The target is regucalcin from Alphaproteobacteria.

Target sequence: MVEIECVVDCKNVLGEGPVWCPVENALYWVDIKGKSINRYKPATGDVETWPVDEEPGSIALRRGGGLMVAFYGGFRSYDLDTGTSETIHDIEAETPRSRLNDGRCDRQGRFWAGSMDDLMEEPLGGLYRLDADLSVHKAESNIICSNSLAFSPDGATMYYADLGIDTIWAYDLDTESGEIANRRVFASTKDMQGRPDGSAVDTEGYLWNAMWDGWCLARWAPDGTLERTIELPVQRPTCPMFGGDNLDTIYLTCASIFLSDADLAKQPQAGGVFTITGTGATGLPEPRFAG

Starting binder: MDERLLEQFDEYFEKYKEMGISPEEALRRMLAKFKRNGGITDEEAKRYLKEFQELRREDPDFTLTDFLKILEDRGVNLSRFLII

Predicted complex (target, then binder):
């Protein structure tokens, strides 16, 4: 039986970027518009919050410690002990209304992050790969809202969505070079309630996608057919992440942004962090950024 | 309208202002998003824009946020403004 629980009853404005750390047995996530980085330890219930001065779109745990963060204006390292950051790359500096958004490491430890038009109007964004040597490579352009970055169990398929056009793509990923090719439509969400936000892949290769404004988490088979949905008590789920000792718990971030008081009364835990258990699915360990 | 939602709209509208987009053009873009999400019809969108222009002619200090309160009082669900 699927069980859904709010485990951190916080009021994330735009909760995103959940990353499970198996060494700490902890979930990290960001509040993009609330400008914080957060960590929850299920064993104790402890939550720690690091306020930041720039909107954090997504995060990666670094192999050497600390975080690599896809901030509004670029990739910056972040030191959890001191609360300070250092710029690695500015991204799209000539386009101040765009920002980095969704991001995830591939199985080789490259940090992929995509940008978006913060106004959701124009295809001003792109997709970037940050390699272990800290070089940046642009892989896509003309994107409205980057989302759903996830990687098949063998690492040879990359999933990536443009939320602005209700489309999830799949790519072949050369695991040695990090080059992508053969972009194809994996799934269209045009006929569904909601839009494709963040995703995670399970050990059977299924893509779990949070449907912004869709009140659900959708599970897509590797061939792009919708296998099932899990109904959620929140309108704006944002991104799933497998965690827990056996990687069989789905942690889910969500957003409260632009929900009225009337909307919030119908979903009093909007902006919280949820767990979904009893799905029968198991995730893969989240890779650390190799740089 | 609650203060939290108002602050979120104000931050969003500040982005338009930084781009040099007039309050009237910002409203037009917002109404297009409402229409796309099924919140209003083409006729309603045109009527609201004209009404906002008239209110600003009468009171130059009348803000886009003031107008959003009017739309909310009429039952427009402002949460459909953004899609992300």
């Amino acid at each position: 039986m699927v069980e859904i629980e709010c485990v951190v009853d916080c009021k994330n404005v735009l909760g995103e970027g959940p990353v499970w750390c198996p060494v700490e047995n902890a979930l990290y996530w960001v509040d993009i518009k609330g400008k914080s980085i957060n960590r929850y330890k299920p064993a104790t219930g402890d939550v720690e919050t690091w306020p930041v001065d720039e909107e954090p779109g997504s995060i990666a745990l670094r192999r050497g410690g600390g975080l690599m963060v896809a901030f509004y204006g670029g990739f910056r390292s972040y030191d959890l002990d001191t609360g300070t950051s250092e710029t690695i790359h500015d991204i799209e500096a000539e386009t101040p209304r765009s920002r980095l958004n969704d991001g995830r490491c591939d199985r080789q430890g490259r940090f992929w992050a995509g940008s978006m038009d913060d106004l959701m109007e124009e295809p001003l964004g792109g997709l970037y790969r940050l390699d272990a040597d800290l070089s940046v490579h642009k892989a896509e352009s003309n994107i409205i809202c980057s989302n759903s970055l996830a990687f098949s169990p063998d690492g040879a398929t990359m999933y990536y969505a443009d939320l602005g056009i209700d489309t999830i793509w799949a790519y072949d990923l050369d695991t040695e070079s990090g080059e992508i090719a053969n972009r194809r439509v994996f799934a269209s969400t045009k006929d569904m309630q909601g839009r494709p936000d963040g995703s995670a892949v399970d050990t059977e290769g299924y893509l779990w996608n949070a449907m912004w404004d869709g009140w659900c988490l959708a599970r897509w088979a590797p061939d792009g057919t919708l296998e099932r949905t899990i109904e959620l008590p929140v309108q704006r789920p944002t991104c799933p992440m497998f965690g827990g000792d056996n990687l069989d718990t789905i942690y889910l971030t969500c957003a409260s942004i632009f929900l009225s008081d009337a909307d919030l009364a119908k979903q009093p835990q909007a902006g919280g962090v949820f767990t979904i258990t009893g799905t029968g699915a198991t995730g893969l360990p989240e890779p650390r950024f190799a740089g | 309208m609650d203060e939290r939602l108002l602050e979120q709209f104000d931050e969003y509208f500040e982005k338009y202002k930084e781009m040099g987009i007039s309050p009237e053009e910002a409203l037009r873009r917002m109404l297009a998003k409402f229409k796309r999400n099924g919140g209003i019809t083409d006729e309603e969108a045109k009527r609201y824009l004209k009404e906002f222009q008239e209110l600003r002619r009468e009171d130059p200090d009348f803000t886009l946020t003031d107008f959003l309160k009017i739309l909310e009082d009429r039952g427009v669900n402002l949460s459909r403004f953004l899609i992300i």

All structures and outcomes here were predicted by computer, not measured.

Round 1 made the edit S79W, and the design was predicted to bind far worse. In the binder's C-terminal loop, S79 had rested against target L259, hydrogen bonded to target D263 and reached target R236 through its backbone. With tryptophan there, no reliable binding pose emerged. A small polar residue probably suited this spot better than a bulky ring. The starting design remained the running best.

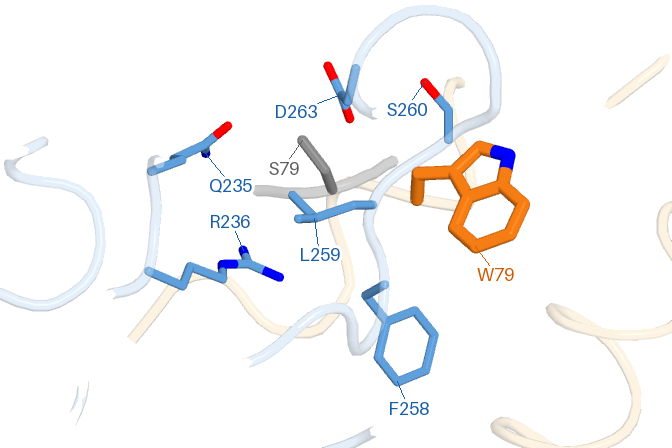
S79W, with the old side chain in gray, the new one in orange, and target residues including R236, L259 and D263 in blue. These views use one predicted model apiece and draw its polar contacts as dashes; some don't hold up in repeat predictions, and the text doesn't count them.

Round 2 paired F81L with I84P, and the modelled interaction got weaker. Both sat in the same binder loop. F81 had only grazed target F258, and leucine found no lasting partner. I84 had lain against target M120 and L163, with a backbone hydrogen bond to target W212, whereas proline only leaned on W212. Binder K15 gained a contact with target D118. The thinner hydrophobic contact may have mattered, but neither edit could be blamed alone, and the pair was dropped.

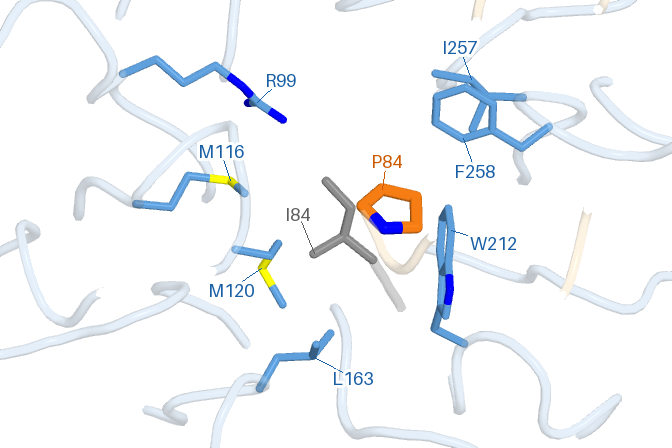
I84P beside target M120, L163 and W212.

In round 3, D2H and S79R were predicted to destabilize the complex greatly. D2, near the binder's N-terminus, had touched target D261 and hydrogen bonded to its backbone, despite their shared negative charge. The variant could not be placed on the target with confidence and was discarded. Again a large residue had replaced S79, which fitted a need for something small there, although D2H may also have contributed.

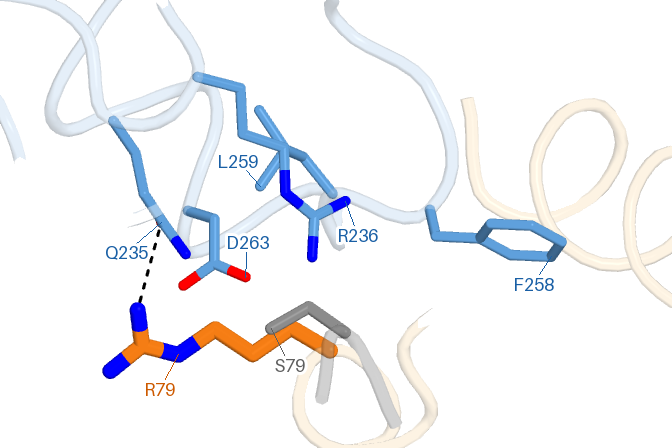
S79R among target R236, L259 and D263.

Round 4 tried M19I, in the binder's first helix, and predicted binding was much worse. Methionine had nestled against target R97 and L119, while the isoleucine variant had no dependable pose. Both are hydrophobic, so shape was the likelier issue: a long, flexible chain can reach places that a shorter, branched one cannot. M19 stayed.

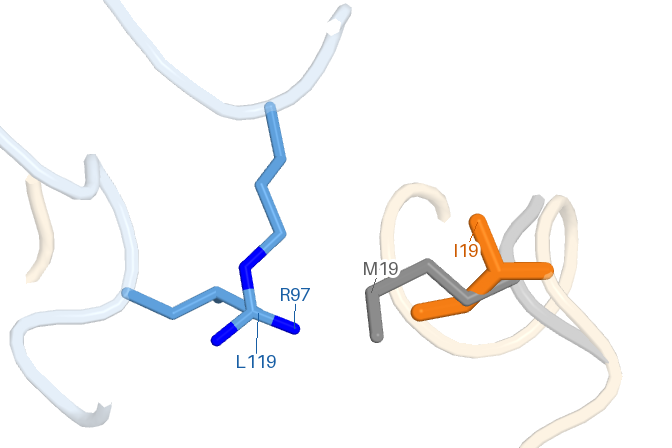
M19I near target R97 and L119, with the variant laid onto the earlier design's pose.

With I83Q in round 5, the modelled interaction weakened. This binder loop residue had just brushed target M120 and W212, and glutamine instead touched and hydrogen bonded to target D213. The contacts alone did not explain the loss. One possibility is that the new bond failed to repay the cost of pulling a polar amide out of water. The edit was not kept.

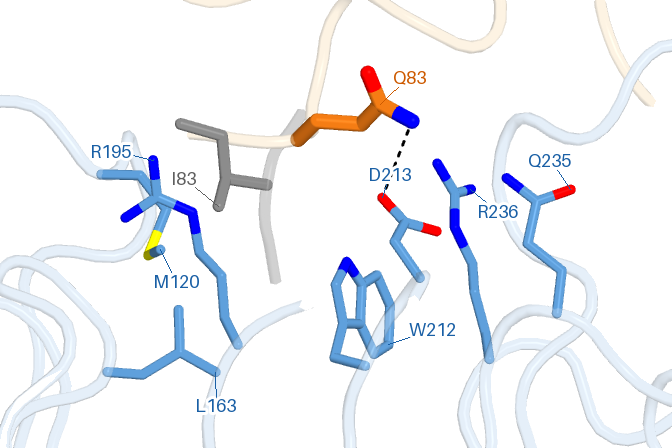
I83Q with target M120, W212 and D213.

Round 6 combined D2F and Q8I, giving a design predicted to bind far worse. Q8, in the binder's first helix, had sat against target I257 and F258 and hydrogen bonded to the backbone of F258, much as binder D2 did with target D261. Neither replacement side chain could form such a bond, which may be why no convincing pose appeared. Both edits were set aside, their separate effects unknown.

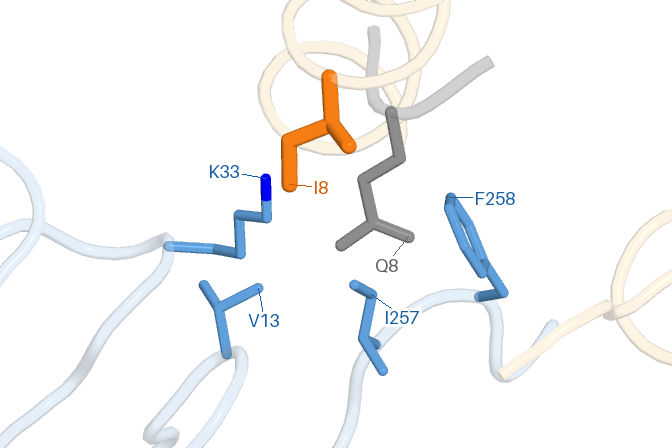
Q8I next to target I257 and F258.

Round 7 introduced K15N and Y16W, which were predicted to destabilize the complex severely. These neighbors in the binder's first helix had both touched target L119, with K15 hydrogen bonding to target Y72 and Y16 to target E121. The variant's pose was too uncertain to read. Asparagine lacks lysine's reach and charge, and tryptophan lacks tyrosine's hydroxyl, so either could have upset the arrangement. The starting design was still the running best.

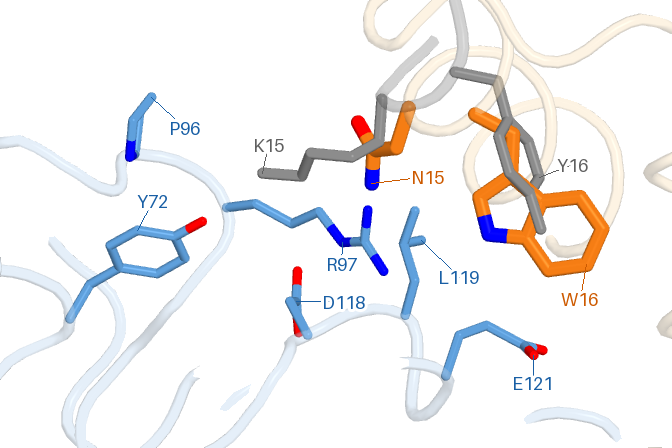
K15N and Y16W alongside target Y72, L119 and E121.

Round 8 brought R4V and F81I, and the design was predicted to bind better. In the binder's first helix, R4 had hydrogen bonded to the backbone of target L259, while valine made no consistent contact. Binder position 81 traded a glancing touch on target F258 for one on target R236. Elsewhere, binder R36 gained a hydrogen bond to the backbone of target G164. The contacts at the edited positions offered no clear reason for the gain. Both edits entered the running best.

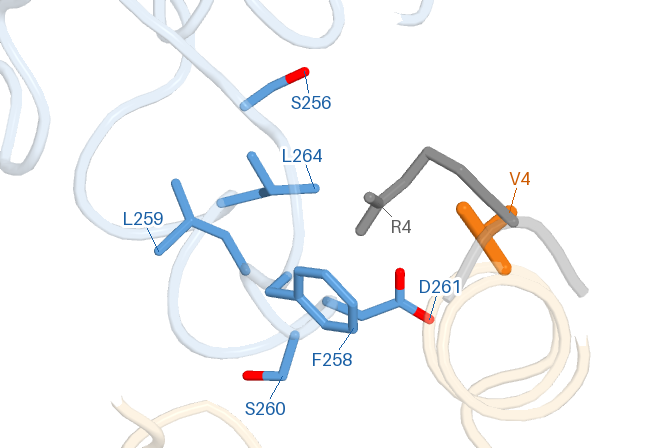
R4V near target L259, S260 and D261.

In round 9, K15P and I84L made the modelled interaction much weaker. In the running best, binder K15 formed a salt bridge with target D118, though it also lay near the like-charged target K33. Proline kept only the contact with target L119, and binder M19 lost its hold on that leucine. Binder I84 had touched target M116, M120, C145, L163 and W212, of which L84 retained M120 and W212. Proline may have distorted the helix as well as removing the salt bridge, but the poorer fit at position 84 could also have mattered. Neither edit was kept.

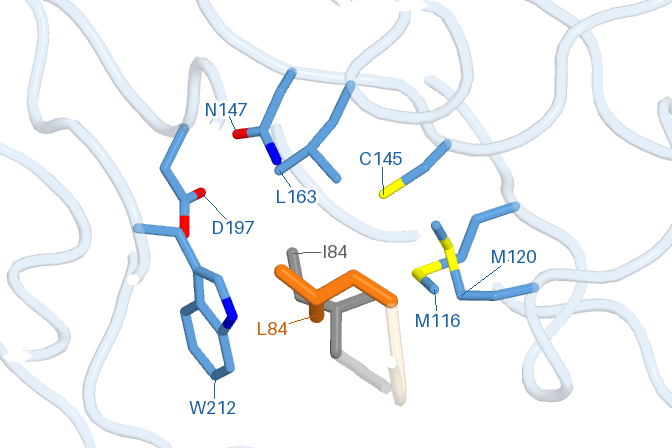
I84L among target M116, M120, C145, L163 and W212.

Round 10 tested D2T with L5N, and the result was predicted to bind far worse. In the binder's first helix, L5 had lain against target F258 and S260, whereas asparagine held on to nothing. Threonine at binder position 2 touched target A262 in place of S260 and D261. Binder V4 moved against target F258 and S260, and binder E11 formed a salt bridge with target K33, but binder Y12 lost its hydrogen bond to target L119. This suggested that the helix had shifted, perhaps because a polar residue suited the target's aromatic ring poorly. The running best was unchanged.

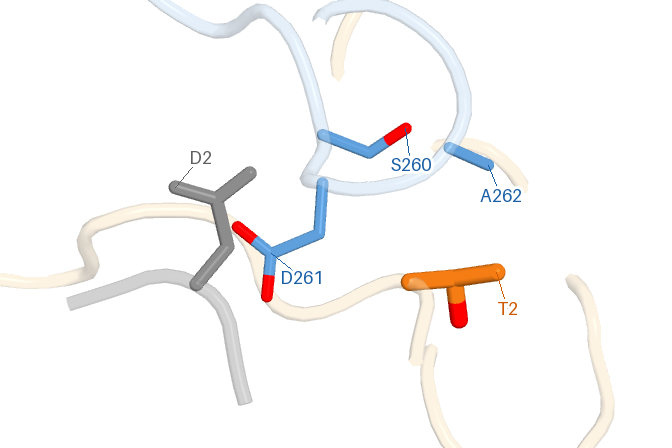
D2T by target S260, D261 and A262, with the old binder laid onto the new pose.

The edits in round 11, Y12F and R80K, were predicted to stabilize the complex. Removing the hydroxyl at position 12 of the binder's first helix cost a hydrogen bond to the backbone of target L119, but the ring still rested on that residue. Neither arginine nor lysine at binder loop position 80 steadily touched the target. New contacts appeared elsewhere: binder L5 met target L259, binder I84 met target L14, and binder N37 hydrogen bonded to target R195. The binder may have settled into a better overall fit, though the credit could not be divided. Both edits were carried forward.

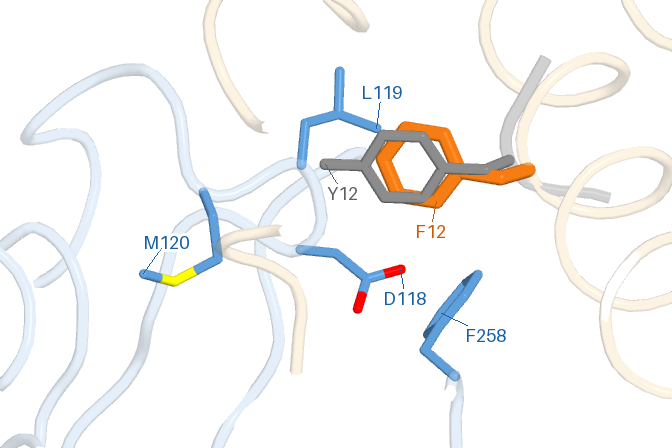
Y12F with target D118, L119, M120 and F258.

Round 12 made the edits R36D and I83R, and the modelled interaction became far weaker. R36, in the binder's second helix, had hydrogen bonded to the backbone of target G164 while sitting near the positive target R195. Aspartate might have been expected to pair with that arginine, but it made no stable contact. At binder position 83, an isoleucine lying on target F258 became an arginine pressed against target R195, where repulsion was likely. Binder I81 and L82 picked up contacts with target F258, but binder N37 lost its bond to R195 and binder L5 left target L259. The pair was rejected.

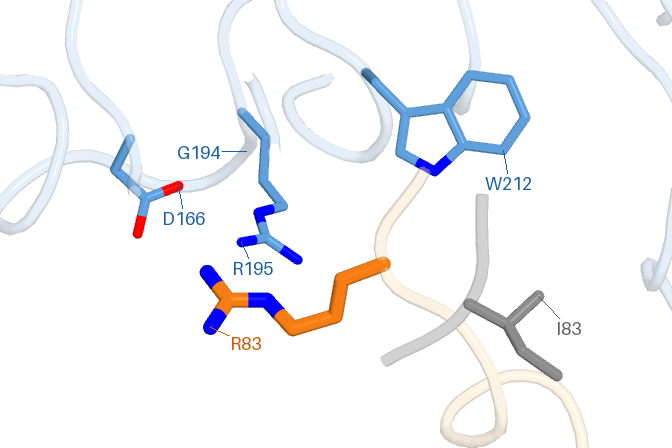
I83R near target R195 and W212, with the old binder laid onto the new pose.

Round 13 combined F12Y with L82M and was predicted to bind worse. Tyrosine restored the hydrogen bond to the backbone of target L119, and methionine in the binder's loop touched target M120 and R195 just as leucine had. The contacts did not account for the decline. Together with round 11, it hinted that phenylalanine was preferable at position 12, although a second edit was present both times. The running best kept F12 and L82.

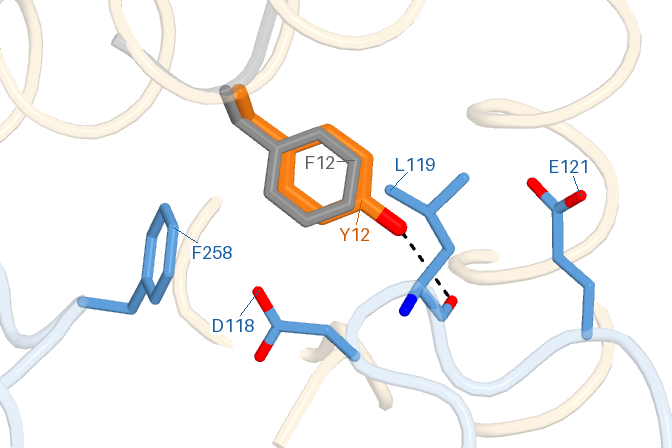
F12Y beside target D118, L119, E121 and F258.

Round 14 tried I84P alone, and the modelled interaction got stronger. The binder's terminal isoleucine had touched target L14, M120, L163 and W212. Proline kept M120 and W212 and added a hydrogen bond from its backbone to target R99. Nearby, binder I81 gained a backbone hydrogen bond to target R236 and a contact with target F258, while binder L82 reached target L163. Proline's rigid ring plausibly held the loop in a shape that fitted this surface. The same edit had been part of the losing pair in round 2, so either F81L or the earlier sequence background presumably made the difference. P84 joined the running best.

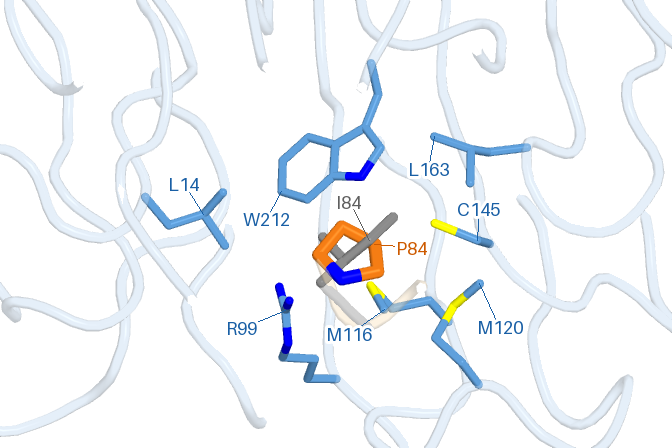
I84P with target R99, M120, L163 and W212.

In round 15, I81F was predicted to destabilize the complex sharply. Phenylalanine still touched target F258, but the backbone hydrogen bond from binder position 81 to target R236 disappeared. Binder L5 and S79 both lost contact with target L259, S79 lost a hydrogen bond to the backbone of target S260, and binder R36 came near the like-charged target R195. The larger ring probably pushed the loop out of place. This single edit showed that the predictions preferred isoleucine in this background, and I81 stayed.

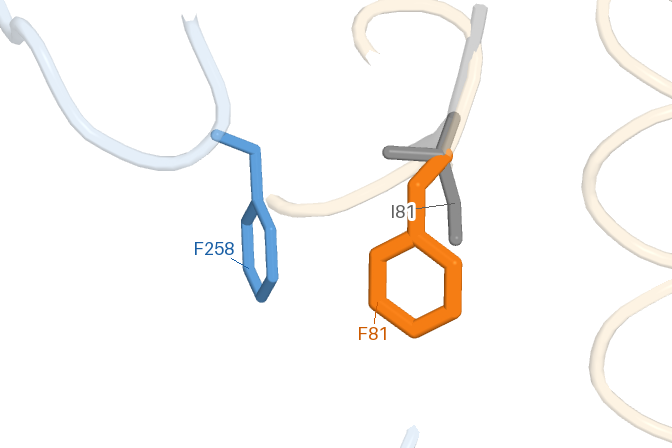
I81F against target F258.

The best design overall came from round 14. It carried R4V, Y12F, R80K, F81I and I84P, had a confidently modelled interface, and was predicted to bind far better than the start.

Final binder: MDEVLLEQFDEFFEKYKEMGISPEEALRRMLAKFKRNGGITDEEAKRYLKEFQELRREDPDFTLTDFLKILEDRGVNLSKILIP

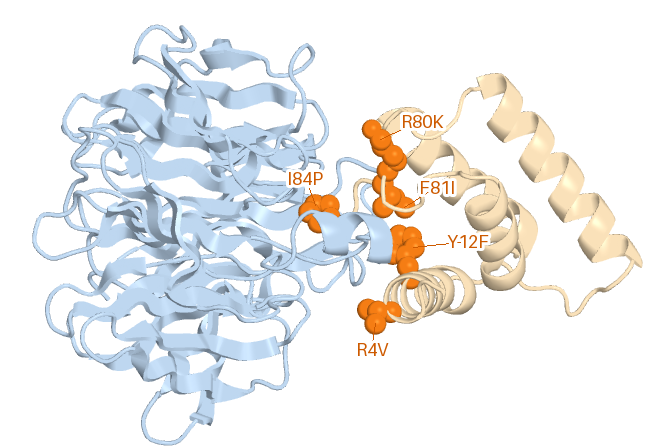
The whole final complex, with the target in pale blue, the binder in pale orange, and side chains that differ from the start as orange spheres.

Against this target, the predictions favored hydrophobic cover for two target residues, F258 and L119, with polar contacts around the edges. Binder L5, Q8, F9, I81 and I83 gathered around F258, while the side chains of binder D2 and Q8 hydrogen bonded to the target's backbone. Binder F12, K15, Y16 and the flexible M19 surrounded L119. Beside that cluster, positive side chains met the target's acids: binder K15 paired with target D118, and binder R29 and K33 with target E121.

In the binder's C-terminal loop, the predictions favored a small polar serine at 79, isoleucine at 81, hydrophobic residues at 82 and 83, and proline at 84 with I81 in place. That combination covered target M120, L163 and W212 and let the loop's backbone bond to target R236 and R99.

The predictions went against bulk at binder position 79, phenylalanine at 81, isoleucine at 19 and glutamine at 83. With less certainty, since the edits came in pairs, they also went against proline within the first helix, a polar residue at 5, nonpolar residues at 2 and 8, and added positive charge beside target R195.